Swapping residues in a minibinder for a STAS/SEC14 domain protein

The target is a STAS/SEC14 domain-containing protein from Bacillales.

Target sequence: MSKQNISTTVSGDLIVTHLIGKINTDDVNEWFHGFEHACQQFISENRKYKLLVDRKGYTPDHFSVQKAWKDKFFNETLLNHSKAIAFLLEEGEIMNYLQQSNTKKSVNFFDNYEQALIWLNEYSI

Starting binder: NEEEEEEREVQEQLQEMREWFKEEGIDFSAFLKLVLGPDVDEKSITLSQLRKLNKGAGDFITHPHFNKNPHFV

Here is the predicted structure of the unmutated complex.
């Protein structure tokens, strides 16, 4: 199990957010506070951001933690201010399914941090 | 005993997850087969297997929302 990492950082127009390790609902709330704060800095200036959403090593205590995450992350205001989203996931059947079924050019899935960053850096609206 | 209690807890979580998938209109059986293989037996799911399901459930269930969202191109 990887160590818990709940953090959000901003560099230029890139927001990198981590919700990693053994996670419960309180951890999701702590994560969202930091994530929303970073997004609001851009939104308040009418600026859009690129997102790297790191879920590699995410270990929820219960599937209800996934419900909590979905309810927080799937926020129309925050998502509409994103230019592009890279999800960092474990290699496997879920990632393969998401890659195969995805219809959006501005959303992508990776199992490698550097590949996600390269794609985000080169992505142009 | 502990083994029997663990088995009950696994089945309870699995039933709750099934209900969540039903609420979202997402095929739970397809999810089980994707993560655990086509021969999965729901009555025999282990705690280790449940943890794999818990890990992937959010990503699987939320993906259709991105595909339907007109703000992404």
């Amino acid at each position: 199990m990887s160590k818990q990492n709940i953090s959000t950082t901003v560099s230029g127009d890139l927001i990198v957010t981590h919700l990693i390790g053994k996670i419960n609902t309180d951890d999701v709330n702590e994560w969202f506070h930091g994530f929303e704060h970073a997004c609001q800095q851009f939104i308040s200036e009418n600026r859009k951001y690129k997102l790297l959403v790191d879920r590699k090593g995410y270990t929820p205590d219960h599937f209800s933690v996934q419900k909590a995450w979905k309810d927080k992350f799937f926020n129309e205001t925050l998502l509409n201010h994103s230019k592009a989203i890279a999800f960092l996931l474990e290699e496997g059947e879920i990632m393969n399914y998401l890659q195969q079924s995805n219809t959006k050019k501005s959303v992508n899935f990776f199992d490698n941090y550097e590949q996600a960053l390269i794609w985000l850096n080169e992505y142009s609206i | 005993n502990e083994e029997e209690e663990e088995e009950r807890e696994v089945q309870e979580q699995l039933q709750e997850m099934r209900e969540w998938f039903k609420e979202e209109g997402i095929d739970f059986s397809a999810f089980l087969k994707l993560v655990l293989g086509p021969d999965v037996d729901e009555k025999s799911i282990t705690l280790s297997q449940l943890r794999k399901l818990n890990k992937g459930a959010g990503d699987f269930i939320t993906h259709p929302h991105f595909n339907k969202n007109p703000h992404f191109v």

Every structure and outcome here comes from a prediction model, with no binding measured.

1. Q: What happens with M17Y and I61K together? The binder's Met17 rests on target Phe63, and Ile61 grazes target Lys70. A: The pair ranks far lower than the starting design, which remains the baseline. The model cannot place the binder with confidence, so there are no reliable contacts to explain the drop or separate the swaps.

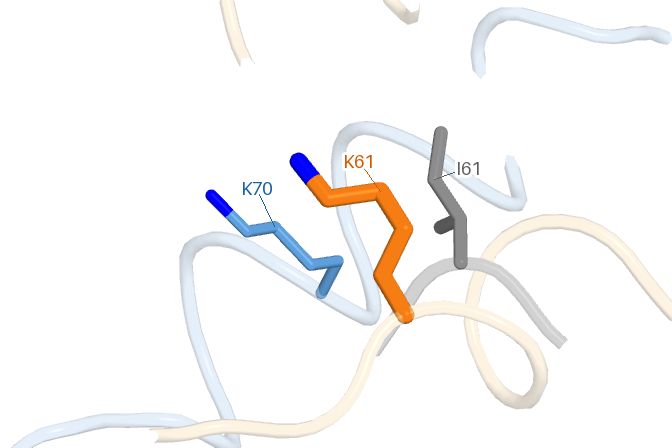
I61K beside target Lys70, with the old side chain gray, the new one orange and target residues blue. Each close-up shows one of several predicted models, with close polar atoms joined by dashes; a bond that most other predictions lack is treated as absent in the text.

2. Q: How does D59V fare, given that the binder's Asp59 forms a salt bridge with target Arg55? A: It comes out behind in the prediction. Valine reaches target Ile94 and Leu98, but these hydrophobic contacts apparently do not repay the lost charge pair.

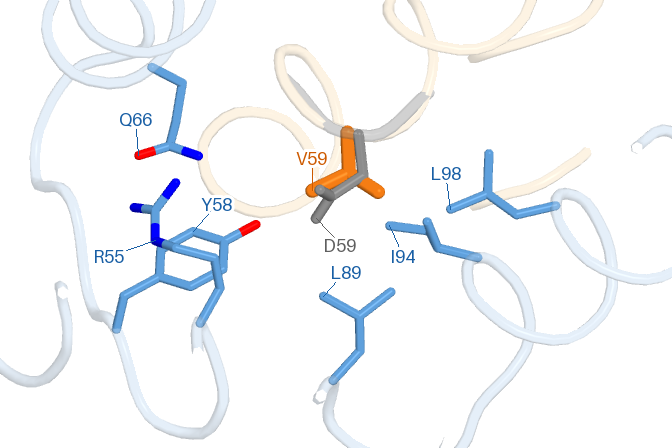
D59V with target Arg55, Ile94 and Leu98.

3. Q: What does M17I do alone, where the binder's methionine meets target Phe63? A: The prediction is about level, and the baseline stays. Isoleucine also lies against Phe63, so either hydrophobic side chain seems adequate.

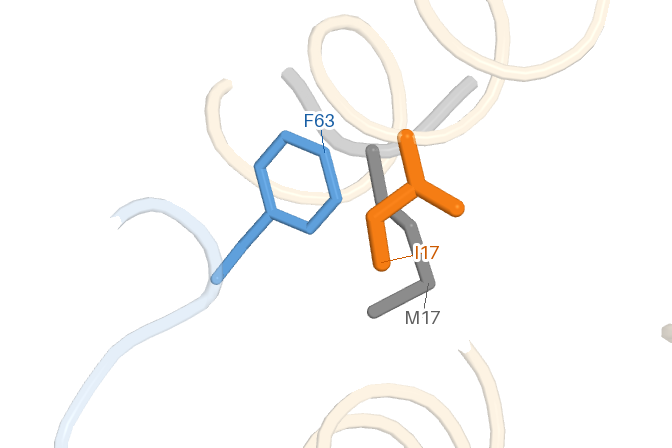
M17I next to target Phe63.

4. Q: What about W20D? The binder's Trp20 spreads across target Phe63, Gln66, Lys67 and Lys70. A: It ranks about the same and is not kept. Aspartate still touches Phe63 and forms a salt bridge with Lys70, while the backbone hydrogen bonds from binder positions 54 and 55 to target Gln66 disappear. The new charge pair may offset the losses.

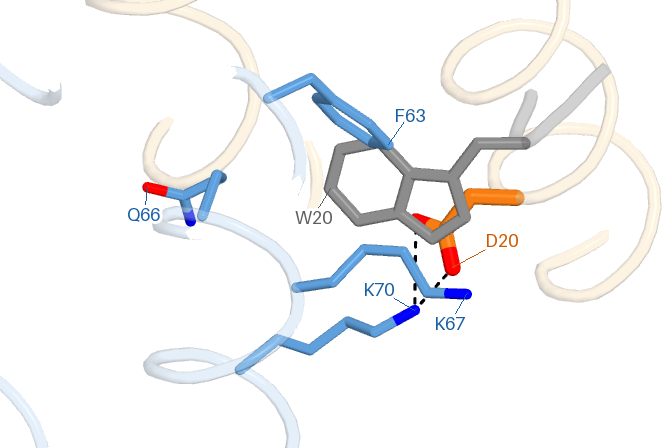
W20D with target Phe63, Gln66, Lys67 and Lys70.

5. Q: Does K55R change anything? The binder's Lys55 leans on target Glu90 and makes a backbone hydrogen bond with target Gln66. A: The swap is predicted to strengthen binding and becomes the baseline. Arginine keeps the backbone bond and forms a salt bridge with Glu90, probably helped by its long reach and broad charged tip.

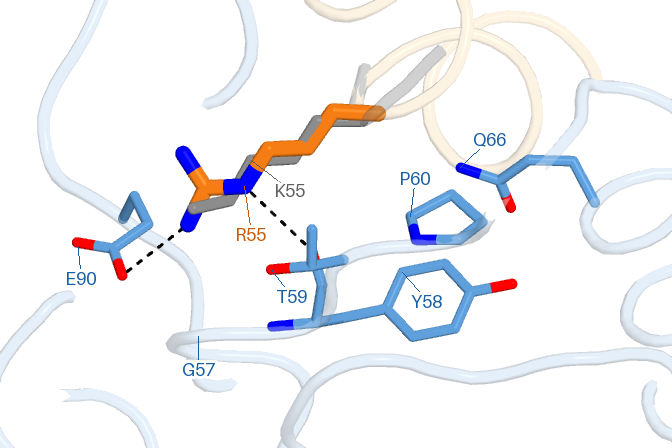
K55R with target Gln66 and Glu90.

6. Q: How do E16F and D59I do together? The binder's Glu16 touches target Phe63, and Asp59 pairs with target Arg55. A: They score below the baseline. Phenylalanine covers target Phe63, Ser64 and Lys67, while isoleucine meets target Arg55, Trp69, Phe87 and Leu89. As with valine, losing the salt bridge is a plausible cause, though E16F may contribute.

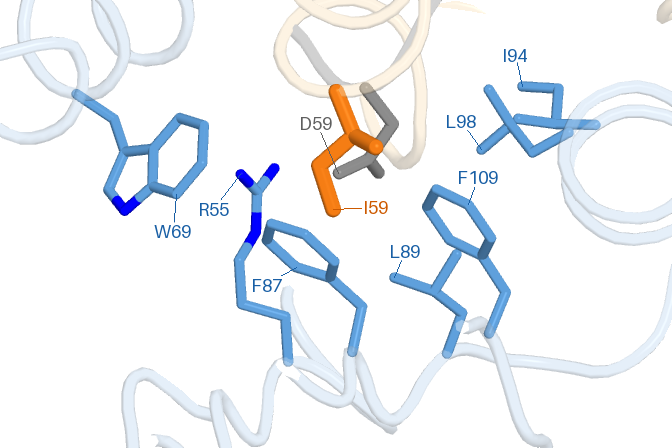
D59I with target Arg55, Trp69, Phe87 and Leu89.

7. Q: What comes of G58H, where the binder's glycine only brushes target Gln66 and Trp69? A: The design is predicted to bind far worse. Histidine presses against target Tyr58 and Gln66, and the binder's Arg55 loses its backbone bond to Gln66. The ring may crowd a spot where the binder's third helix needs to sit close.

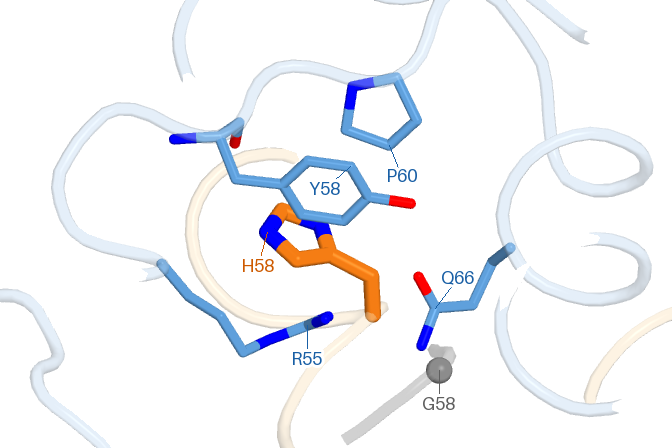
G58H with target Tyr58 and Gln66.

8. Q: And N69L? The binder's loop residue Asn69 hydrogen-bonds to target Asn80 and, through the backbone, to target Lys104. A: This one ranks lower. Leucine loses both bonds and only skims target Leu79, suggesting that polar contacts help hold this loop in place.

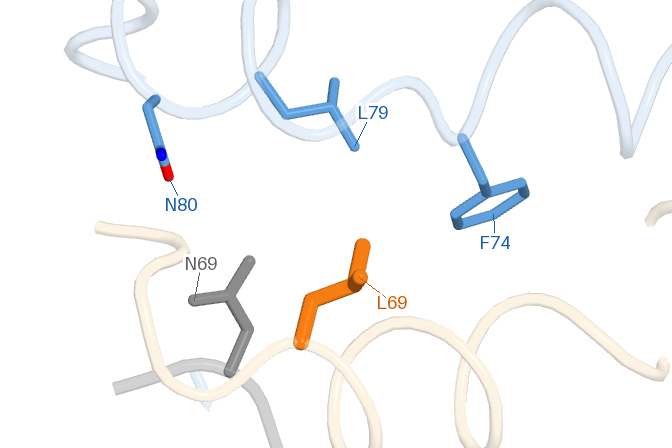
N69L with target Leu79 and Asn80.

9. Q: What if N69R is paired with P70R? The binder's Asn69 bonds to target Asn80 and Lys104, and Pro70 lightly touches Lys104. A: The result is roughly a tie, so the baseline stands. Arg69 preserves the bonds, forms a salt bridge with target Glu76 and contacts target Phe74 and Leu79, while Arg70 stays peripheral. The binder's His71 loses its hold on Asn80, which may cancel the gains.

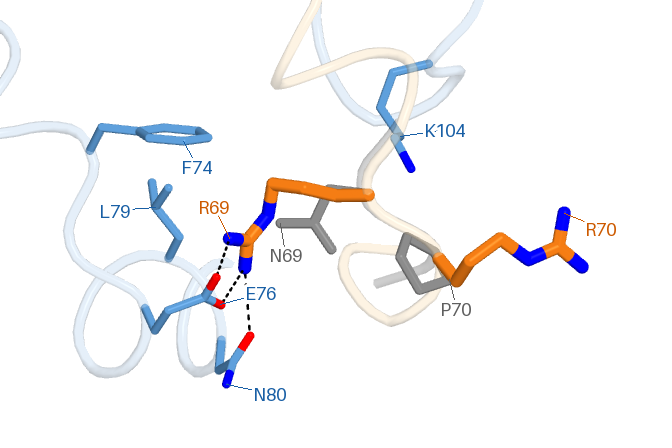
N69R and P70R with target Phe74, Glu76, Leu79, Asn80 and Lys104.

10. Q: Where do E24R and H71N lead? The binder's Glu24 has a salt bridge with target Lys70, and His71 hydrogen-bonds to the backbone of target Asn80 and Ser82. A: The pair is predicted to weaken binding. The pose shifts, Arg24 puts a positive charge near Lys70, and Asn71 is left grazing target Leu79. Repulsion and lost hydrogen bonds could both be responsible.

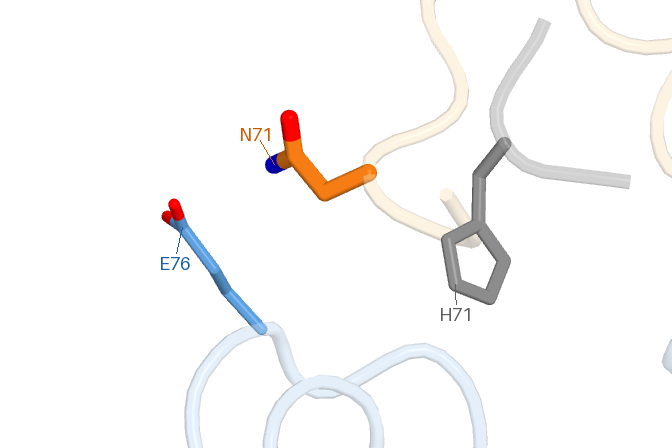
H71N near target Glu76, with the old binder laid onto the new pose.

11. Q: What follows from N54R with F60E? The binder's Asn54 touches target Phe63 and has a backbone bond to target Gln66, while Phe60 sits against target Ile94 and Tyr97. A: The design falls far behind in the prediction. Arginine keeps those contacts, reaches target His62 and bonds to the backbone of target Asp61. Glutamate now faces Ile94 and Tyr97. A charge on that hydrophobic surface is the likelier problem, but neither swap is tested alone.

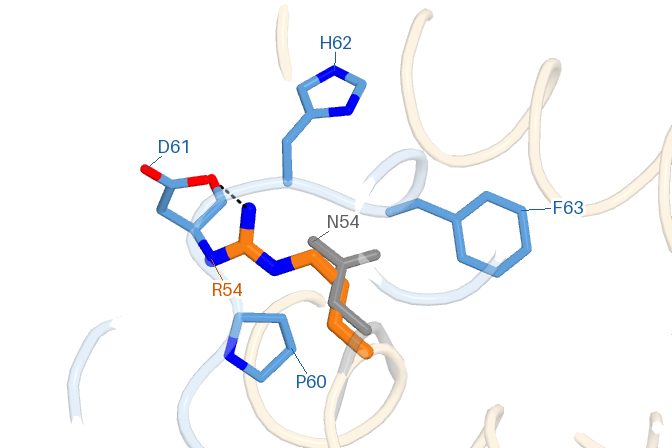
N54R with target Asp61, His62 and Phe63.

12. Q: How does G58L compare, replacing the binder's glycine and its faint contact with target Gln66 and Trp69? A: It scores below the baseline. Leucine lodges against target Gln66, Trp69 and Lys70, and the binder's Arg55 again loses its backbone bond. Crowding would fit both this result and the histidine one.

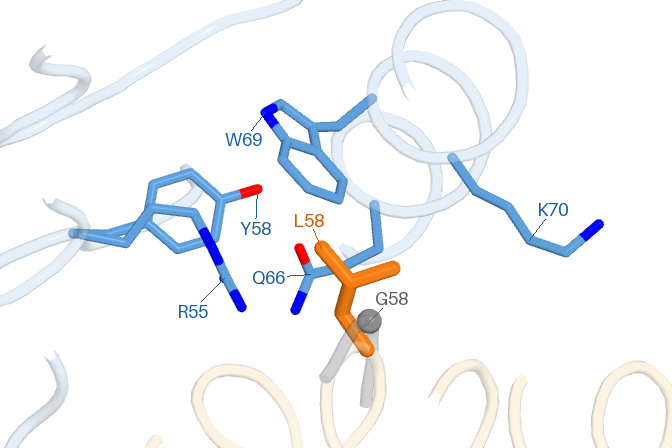
G58L with target Gln66, Trp69 and Lys70.

13. Q: What about M17A with G58P? The binder's Met17 lies on target Phe63, and Gly58 just reaches target Gln66 and Trp69. A: Predicted binding is much worse. Alanine still touches Phe63, proline meets Gln66 and Trp69, and the backbone bond from the binder's Arg55 is lost. Proline adds bulk and tends to disrupt helices, though the smaller alanine may also cost something.

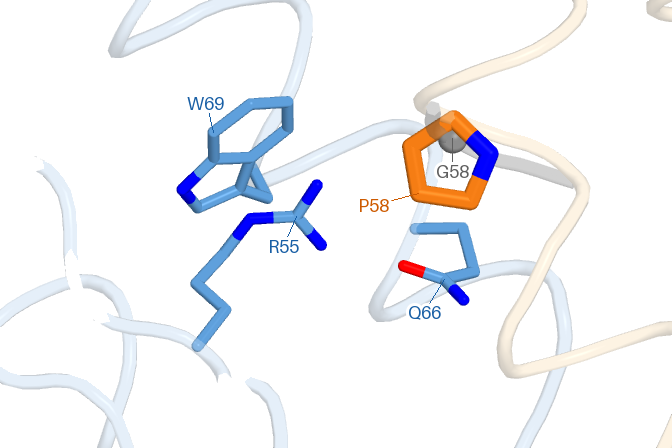
G58P with target Arg55, Gln66 and Trp69.

14. Q: What do L50F and H63L do? The binder's Leu50 has no consistent target contact. Its His63 sits among target Leu98, Ser101, Asn102 and Phe109, hydrogen-bonding to Ser101 and the Asn102 backbone. A: The pair comes out ahead in the prediction and becomes the baseline. Leu63 keeps the same neighbors without the hydrogen bonds, and Phe50 only brushes target Phe63. Leucine may better suit this partly hydrophobic pocket, although the gain cannot be assigned to either swap.

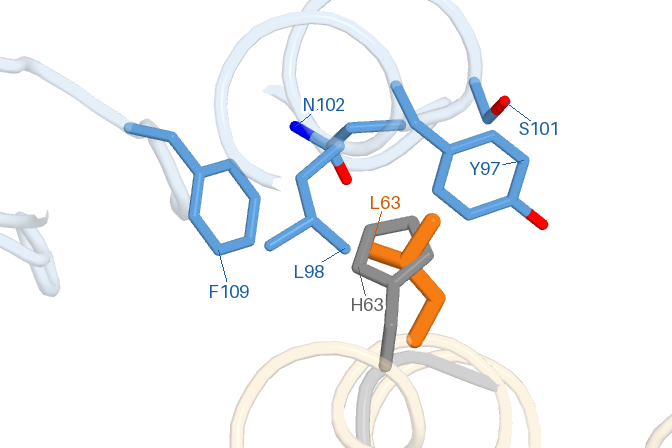
H63L with target Leu98, Ser101, Asn102 and Phe109.

15. Q: How do E24I and N69H fare? The binder's Glu24 pairs with target Lys70, and Asn69 hydrogen-bonds to target Asn80. A: Together they rank lower. Isoleucine hardly reaches Lys70, and histidine rests on target Glu76 without the Asn80 bond. Each swap removes a polar interaction, so either could explain the decline.

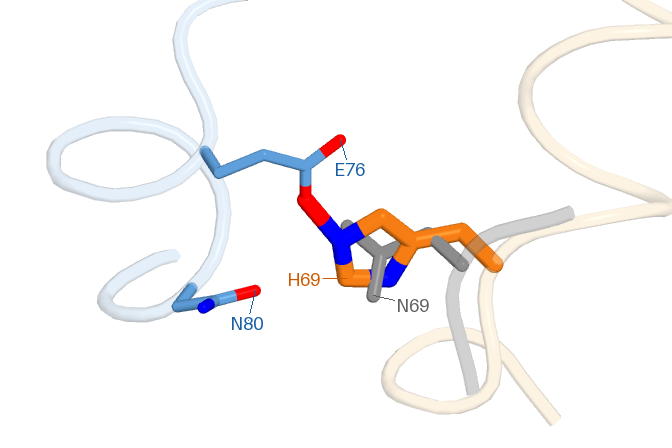
N69H with target Glu76 and Asn80.

16. Q: What happens with H65M and F72I? The binder's His65 touches target Phe74. Its Phe72 contacts target Leu79, Ile85, Lys104 and Val107, with a backbone bond to Lys104. A: The pair scores above the baseline and is kept. Methionine spans target Lys70 and Phe74, while isoleucine retains only the Lys104 interactions. Elsewhere, the binder's Glu16 gains a salt bridge with target Lys67, and Gly58 a backbone bond with target Trp69. The helices may seat better, but the swaps' separate effects are unknown.

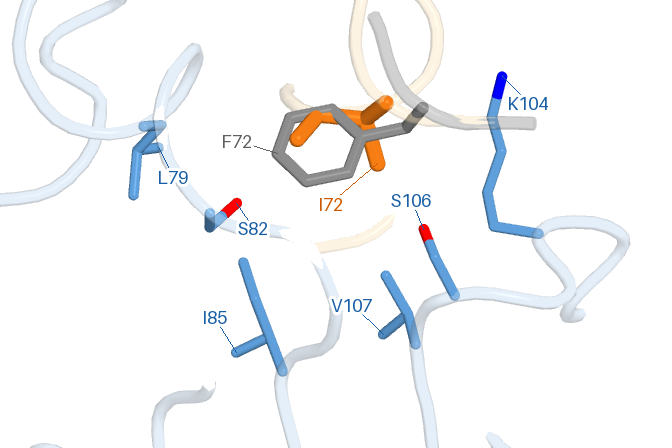
F72I with target Leu79, Ile85, Lys104 and Val107.

The best design carries L50F, K55R, H63L, H65M and F72I. It ranks far higher than the start, and its predicted interface is confident.

Final binder: NEEEEEEREVQEQLQEMREWFKEEGIDFSAFLKLVLGPDVDEKSITLSQFRKLNRGAGDFITLPMFNKNPHIV

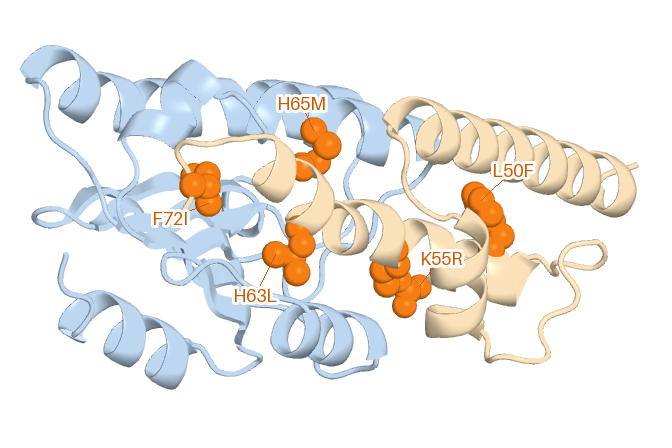
The final complex, with the target pale blue, the binder pale orange and side chains that differ from the start as orange spheres.

So what does this target want? The predictions favor hydrophobic coverage from the binder's third helix: Phe60 against target Tyr97, Leu63 by target Leu98 and Phe109, and Met65 and Phe66 around target Phe74. On the binder's first helix, methionine or isoleucine at 17 suits target Phe63, and position 20 accepts tryptophan or aspartate.

Around that surface, they favor acidic residues at binder positions 59 and 24, facing target Arg55 and Lys70, though the evidence at 24 comes only from paired swaps. Arginine is preferred to lysine at binder position 55, even though its salt bridge with target Glu90 is absent from the final model. Binder position 69 appears to need a side chain that hydrogen-bonds to target Asn80, while positions 72 and 73 hold target Lys104 to Ser106 through backbone bonds.

The predictions argue against replacing the binder's Gly58 with anything bulky, trading its salt bridges for hydrophobic contacts and, less certainly, putting a charge at its position 60. Extra contact alone is a poor guide, since several designs that add some rank lower.